Client: What chemical problem does this site on the UspA domain-containing protein pose?

The target sequence is: MARVVVGVTGSLASLAALRYATALGRRDEVPVLAVLAWEPPEGEALYARMPDRAWARTWAEDARHRLEDAFVEGLGGVPSDVDLEGRVVRGAPAAVLCATADRPGDLLVLGSAPGSGRRGRLRRRAVLRAVVRRAESPVLTVPGPALLPGEARVLRRNTRTPVSGRRGPTETGVRVDGARADGGAG

The starting minibinder is: MSEIEKAMEKMVKYFPSPEAQELLKEFLEKLKKVSDDEDKSFKLLQEFRKEMLELFKEWKKKNR

This is the structural model for those sequences.
């Protein structure tokens, strides 16, 4: 593992993923890159038909503030004992994450947010499926607070079973939650 | 329904404040009345963006 790339949305699950990724980076003495993907809330297709720099700038700044808030809320600020960088990237969450985690030895970390309904569960799985299908790096999912009990147990079981160094790509294909979906950038 | 209207309905989750959601609802209602006229629809979208940006300025002052 040469770098940890973590997707951040500001959701409770993404904060748990941020903490986990930061702990991994500290443990293995590798850089951590926290990435928040954002788009204009109407989507890029519609935005492109009537571009508006002030509108886009507002949402880019919102994304930056959300990432800063995530460091405060998830980590209590930027830790001094790990190489942690934040990056705000315009684009669809799955595409941004996969394009960012493009180096040999990258580990892509995502939060799986708890869903209270079947509809929320389907949306979260759609982002995970897109990431797993496109990612050229191992993908690790981290459960957030109030997760489905099965998902939390799966994560704990995998981390406590050394023989299952199968924490590679196939293990990360289990479940992902596209938290407020779309990277929280709006 | 226009492509614009469908995209804007997805925006509701990005505007948590009651004022912002009310502005979005008013915009969507106006958009339905002119959805067959692309030029008018984009003018409404432009006005909506300006009004929403003013709400965000007020919101930031209260929450920062």
């Amino acid at each position: 593992m040469a770098r940890v790339v973590v997707g951040v949305t500001g959701s409770l699950a993404s904060l748990a993923a941020l903490r986990y990724a930061t702990a991994l980076g500290r443990r293995d003495e590798v850089p951590v890159l926290a990435v928040l993907a954002w788009e204009p809330p109407e989507g890029e297709a519609l935005y492109a038909r009537m571009p508006d720099r002030a509108w886009a700038r507002t949402w880019a700044e919102d994304a930056r503030h959300r990432l800063e808030d995530a460091f405060v809320e998830g980590l209590g600020g930027v830790p001094s004992d790990v190489d942690l960088e934040g990056r705000v990237v315009r684009g669809a969450p799955a595409a941004v994450l996969c394009a960012t985690a493009d180096r040999p030895g990258d580990l892509l970390v995502l939060g799986s947010a708890p869903g209270s309904g079947r509809r929320g569960r389907l949306r979260r799985r759609a982002v995970l499926r897109a990431v797993v299908r496109r990612a050229e790096s191992p993908v690790l999912t981290v459960p957030g607070p109030a997760l489905l009990p099965g998902e939390a147990r799966v994560l704990r079981r995998n981390t406590r079973t050394p023989v299952s160094g199968r924490r590679g790509p196939t293990e990360t294909g289990v479940r992902v939650d596209g938290a407020r979906a779309d990277g929280g950038a709006g | 329904m226009s492509e614009i209207e469908k995209a804007m309905e997805k925006m509701v989750k990005y505007f948590p404040s009651p004022e912002a959601q009310e502005l979005l609802k008013e915009f969507l209602e106006k958009l339905k009345k002119v959805s067959d006229d692309e030029d008018k629809s984009f003018k409404l979208l432009q006005e909506f963006r300006k009004e929403m940006l003013e709400l965000f300025k007020e919101w930031k002052k209260k929450n920062r």

Consultant: The site is largely helical and mixes greasy side chains, including tryptophans, with charged ones. A binder must cover the hydrophobic surface without stranding charges away from water or a partner. All structures and binding changes here are computed predictions, not observations.

Initially, the binder's first helix meets target Pro41, Glu42 and Leu46, while its third covers target Met50, Trp55, Thr58 and Trp59. Both chains have an Arg49: the binder's pairs with target Glu42, and the target's with binder Glu3 and Glu38. Mutations always refer to the binder, and the parent is the best design so far.

Client: What does Met11Ile/Glu38Asp/Arg64Gln do?

Consultant: This mutant is predicted to bind worse than the starting design, which remains the parent. Binder Ile11 trades target Glu42 for Trp55, Asp38 keeps the salt bridge to target Arg49, and Gln64 only grazes the target. The binder shifts, and its Arg49 stops packing against target Met50, which may contribute to the loss.

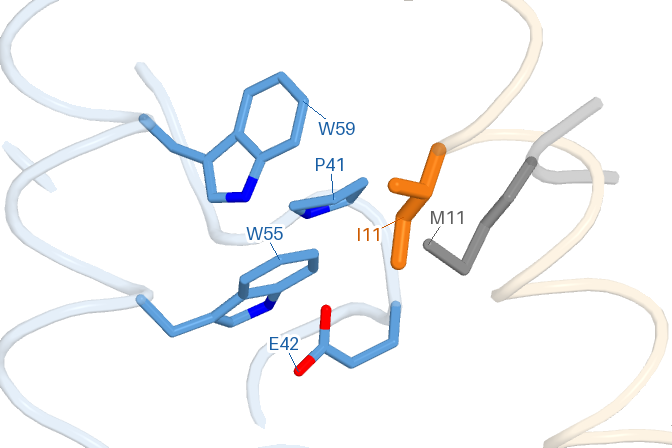
Met11Ile is shown with the old side chain gray, the new one orange, and target Pro41, Glu42 and Trp55 blue. Here and below, any dashes link polar atoms that lie close in one sampled model; the discussion ignores those that don't recur across predictions.

Client: And Met11Ile/Tyr14Arg/Phe42Met?

Consultant: Predicted affinity rises sharply, and this becomes the parent. Where binder Tyr14 rests on target Pro41, Arg14 lies against target Trp59 and forms a salt bridge with Asp62, despite the target's positive Arg66 nearby. Arginine suits such a spot, offering a flat face to a ring and a charge to an acid. Binder Met42 keeps phenylalanine's partners, and Ile11 again reaches target Trp55. Arg14 is a plausible contributor, but its effect is not isolated.

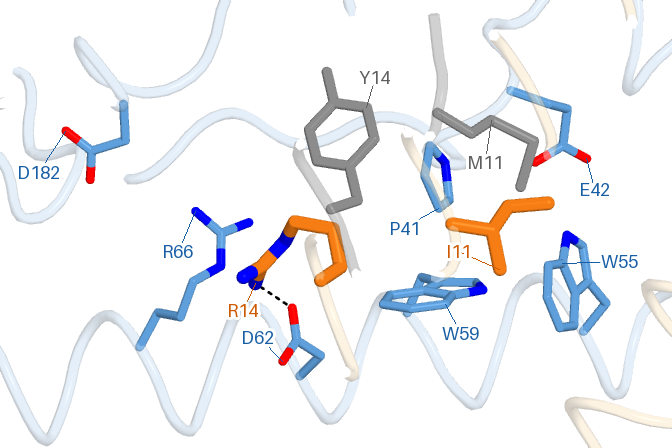
Tyr14Arg and Met11Ile appear with target Pro41, Trp55, Trp59, Asp62 and Arg66.

Client: How does Ile11Val/Arg14Val/Phe56Tyr compare?

Consultant: The modelled interaction gets much weaker. Binder Val14 still touches target Trp59 but cannot pair with Asp62. Binder Val11 keeps isoleucine's partners and adds target Trp59, while Tyr56 stays on target Thr58. Since much of the packing survives, the missing salt bridge is a likely cause.

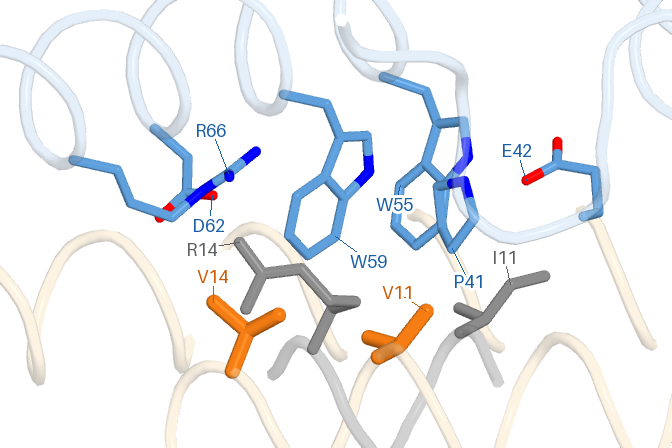
Ile11Val and Arg14Val are drawn with target Pro41, Trp55, Trp59 and Asp62.

Client: What about Arg49Trp/Leu53Tyr/Lys60Tyr?

Consultant: It is expected to be a far weaker binder. No reliable placement emerges, so its contacts are unknown. In the parent, binder Arg49 and Lys60 pair with target Glu42 and Glu61, and Leu53 touches target Ala54. Bulky neutral rings cannot supply those salt bridges and may also crowd the interface.

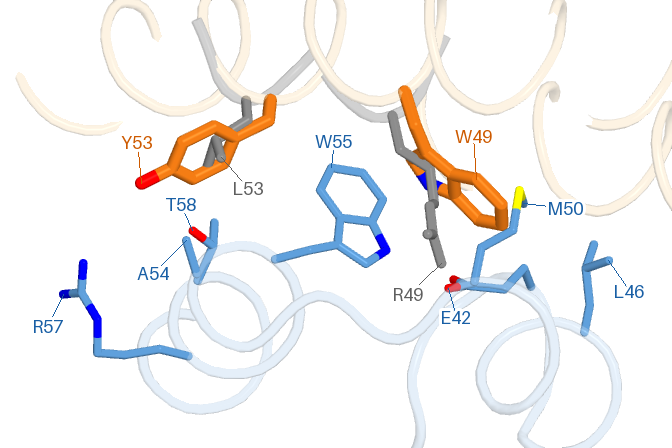
Arg49Trp and Leu53Tyr are shown with target Glu42, Met50, Ala54 and Trp55.

Client: What happens with Arg14Tyr/Gln46Val/Arg49Leu?

Consultant: Predicted affinity falls. Binder Tyr14 and Leu49 lie against target Asp62 and Glu42, respectively, but no longer balance their charges, and the hydrogen bond to the target's Met50 backbone goes. Binder Val46 keeps glutamine's contact with that methionine. As the pose moves, binder Glu38 also loses its salt bridge. Packing seems a poor substitute for these polar interactions.

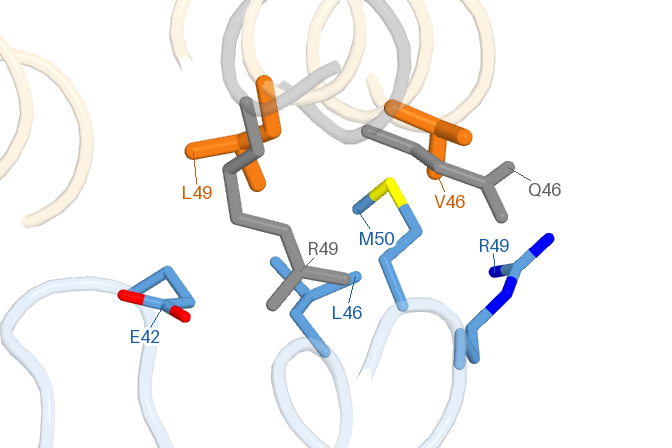
Arg49Leu and Gln46Val appear with target Glu42, Leu46, Arg49 and Met50.

Client: And Lys10Ala/Glu38Asp/Phe56Ile?

Consultant: This mutant is predicted to bind better and becomes the parent. In an adjusted pose, binder Ile56 touches both Thr58 and Trp59 of the target, whereas the previous parent's Phe56 meets only Thr58. Binder Ala10 largely gives up lysine's contact with target Pro41, and Asp38 retains the bridge to target Arg49. The branched isoleucine may fit better, though any of these mutations could be responsible.

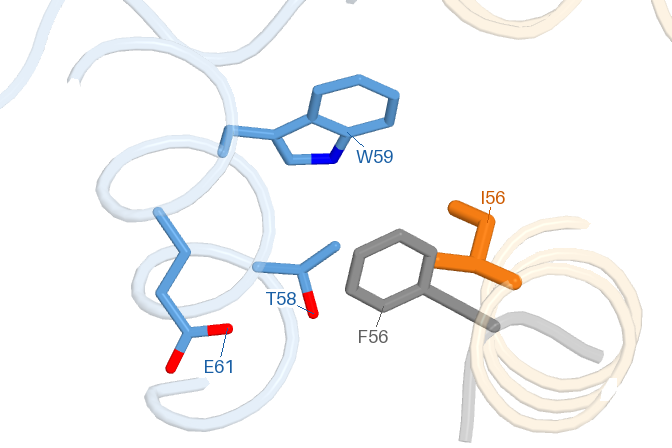
Phe56Ile is drawn with target Thr58, Trp59 and Glu61.

Client: How does Glu3Ser/Arg14Lys/Met52Trp fare?

Consultant: It is predicted to impair binding severely. Binder Lys14 keeps the bridge to target Asp62 but loses Trp59, as does binder Ile56 when the pose changes. Binder Ser3 lets go of target Leu46, while Trp52 occupies methionine's place against target Trp55. Lost packing or added bulk could be to blame.

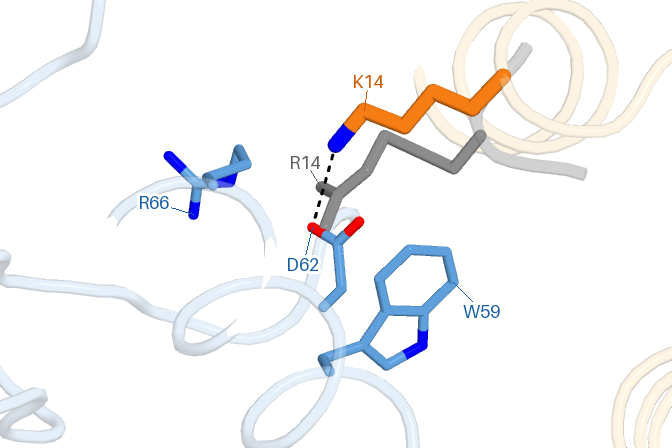
Arg14Lys is shown with target Trp59, Asp62 and Arg66.

Client: What does Phe15Tyr/Met42Arg/Arg49Met do?

Consultant: Predicted affinity drops steeply. Binder Met49 keeps target Trp55 but loses the Glu42 salt bridge and the hydrogen bond to Met50. Binder Arg42 still covers target Leu46 and Met50, yet brings a positive charge beside the target's Arg49. Binder Tyr15 stays marginal. Lost attraction and new repulsion probably compound each other.

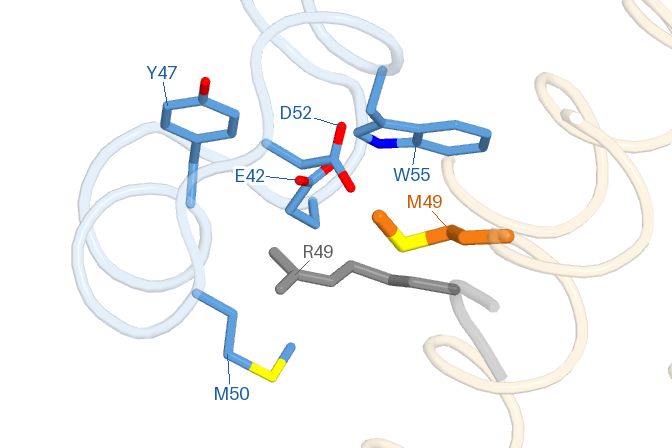
Arg49Met appears with target Glu42, Met50 and Trp55.

Client: And Glu3Met/Ala10Trp/Leu53Ser?

Consultant: Predicted binding is about the same, so the parent stays. Binder Trp10 reaches target Pro41 and Trp59, where alanine contributes little. However, binder Ser53 gives up most of leucine's packing against target Trp55 and Thr58, and Met3 loses target Leu46. The gains and losses may cancel.

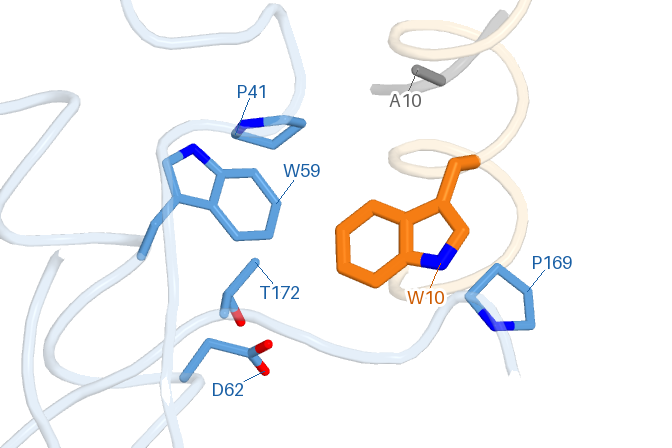
Ala10Trp is drawn with target Pro41, Trp59 and Asp62.

Client: What about Ile11Leu/Gln46Tyr/Lys50Asn?

Consultant: The modelled interaction gets weaker. Binder Leu11 adds target Trp59 to isoleucine's partners, Tyr46 remains on target Met50, and Asn50 brushes target Asp52. The binder moves, gaining some contacts while its Glu3 and Ala7 lose theirs. These changes do not clearly explain the result.

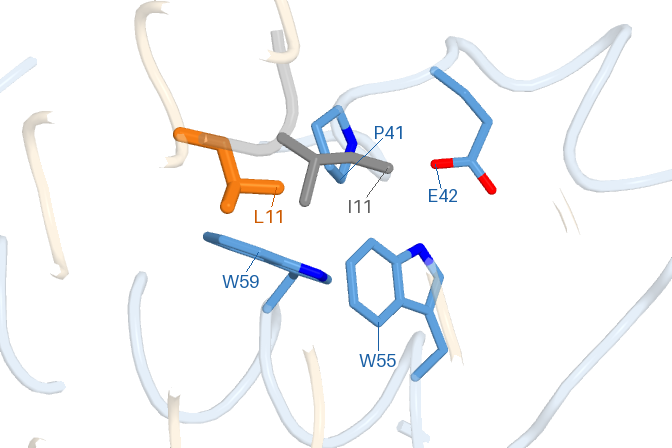
Ile11Leu is shown with target Pro41, Trp55 and Trp59.

Client: How does Ile11Ala/Arg14Lys/Arg49Lys compare?

Consultant: Predicted affinity holds roughly steady, and the parent is kept. Binder Lys14 and Lys49 preserve the bridges to target Asp62 and Glu42, and this time Lys14 also retains target Trp59. Binder Lys49 loses its hold on target Met50, while Ala11 exchanges target Pro41 for Trp59. This suggests that positive charge matters more than arginine itself.

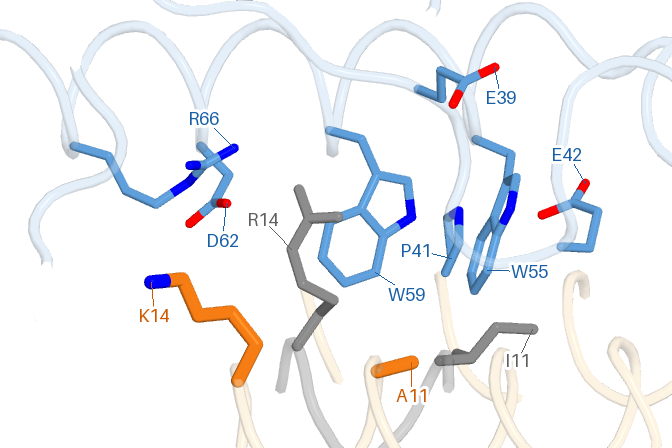
Arg14Lys and Ile11Ala appear with target Pro41, Trp55, Trp59 and Asp62.

Client: And Glu3Phe/Asp37Ser/Leu45Phe?

Consultant: It is expected to bind about as well as the parent, and is not carried forward. Binder Phe45 extends leucine's contact with target Met50 to Glu42 and Leu46. Binder Phe3 stays on target Leu46, and loop position 37 remains out of steady contact. Touching more of the target does not necessarily help.

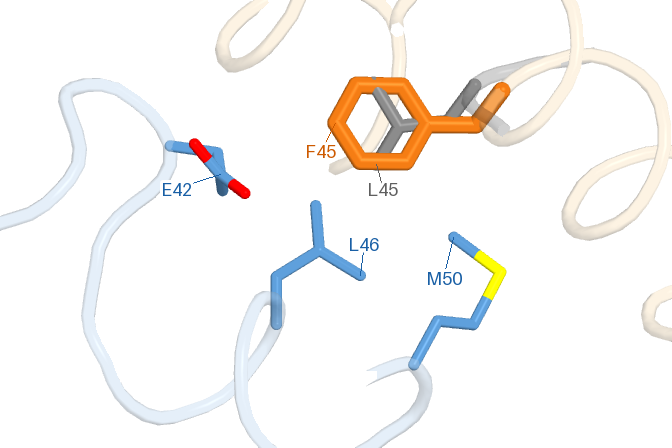
Leu45Phe is drawn with target Glu42, Leu46 and Met50.

Client: What happens with Ala10Phe/Lys13Arg/Phe15Tyr?

Consultant: The modelled interaction is essentially unchanged in strength, so the parent stands. From previously marginal positions, binder Phe10 covers target Pro41 and Trp59, and Tyr15 meets target Trp59 and hydrogen-bonds to Asp62. Binder Arg13 hardly engages. Meanwhile binder Ile56 loses target Trp59, so the rings may simply redistribute the packing.

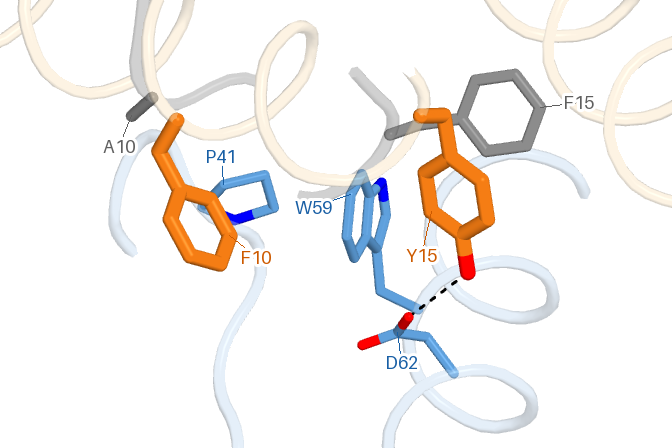
Phe15Tyr and Ala10Phe are shown with target Pro41, Trp59 and Asp62.

Client: How does Ile4Met/Arg14Asp/Arg49Tyr fare?

Consultant: It is predicted to bind far worse. Its position on the target is too uncertain to assign contacts, including whether binder Met4 keeps target Leu46. Both arginine salt bridges are necessarily gone, and in the parent's arrangement binder Asp14 would face target Asp62, presumably repelling it.

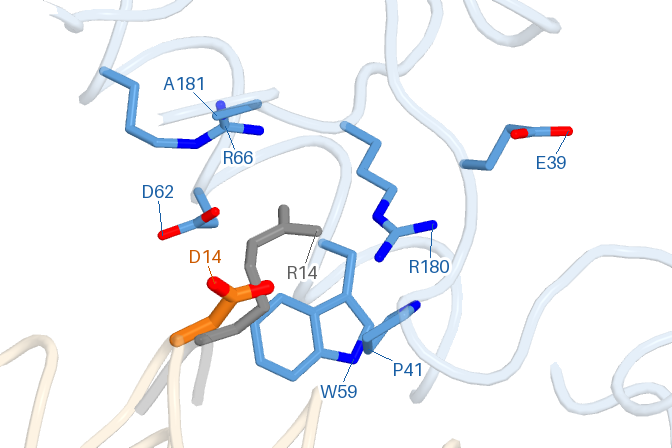
Arg14Asp is overlaid on the parent's pose, with target Trp59, Asp62 and Arg66.

Client: What about Glu3Asp/Ile11Lys/Arg49Tyr?

Consultant: A large fall in affinity is predicted. Binder Tyr49 hydrogen-bonds to target Glu42, while Lys11 takes over the salt bridge and leaves target Pro41. The binder's shorter Asp3 scarcely reaches target Leu46, and its Ile56 loses target Trp59. Supplying the charge from another position apparently fails to compensate, perhaps because lysine is costly to bury beside the tryptophans.

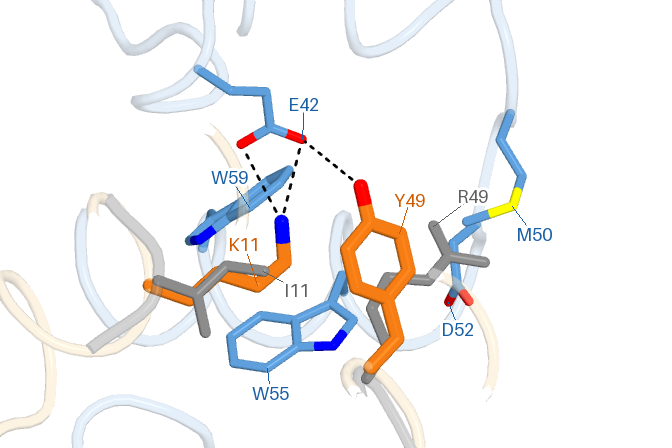
Arg49Tyr and Ile11Lys appear with target Glu42, Met50, Trp55 and Trp59.

Client: And Ala7Arg/Arg49Phe/Lys60His?

Consultant: This mutant is expected to be a weaker binder. Its Phe49 preserves packing against target Met50 and Trp55 but loses arginine's salt bridge and hydrogen bond, and its His60 drops the bridge to target Glu61. Binder Arg7 adds a hydrogen bond to the target's Pro41 backbone, seemingly too little to offset those losses.

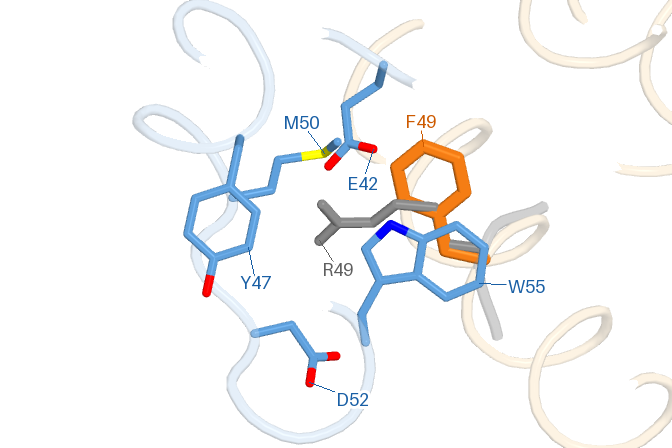
Arg49Phe is drawn with target Glu42, Met50 and Trp55.

Client: Which design comes out best overall?

Consultant: The parent carrying Lys10Ala/Met11Ile/Tyr14Arg/Glu38Asp/Phe42Met/Phe56Ile. It is predicted to bind far better than the starting design, and its interface is modelled with confidence.

Its sequence is: MSEIEKAMEAIVKRFPSPEAQELLKEFLEKLKKVSDDDDKSMKLLQEFRKEMLELIKEWKKKNR

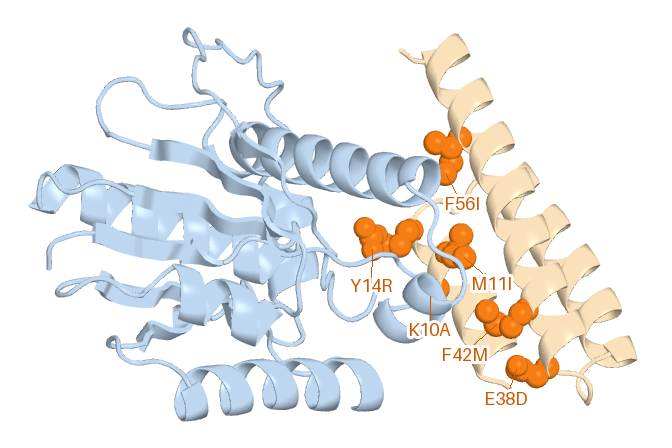
The final complex has the target in pale blue and the binder in pale orange, with side chains that differ from the start as orange spheres.

Client: So what does this target want from a binder?

Consultant: The predictions favor long, positive side chains at binder positions 14 and 49, pairing with target Asp62 and Glu42 while lying against Trp59 and Trp55. The best design uses arginine at both, though lysine is tolerated in one combination. Binder Asp38 and Lys60 add bridges to target Arg49 and Glu61.

Between these charges, the predictions favor moderately sized hydrophobic residues: binder Ile11 against target Pro41 and Trp55, Met42 and Leu45 around target Met50, and Met52, Leu53 and Ile56 along the target's tryptophan-bearing helix. Mutants with rings at binder positions 10 or 45 show no net predicted gain.

They disfavor neutral residues at binder position 49, neutral or acidic ones at 14, and positive charges at 11 or 42. Because every mutant combines several mutations, these preferences remain inferences.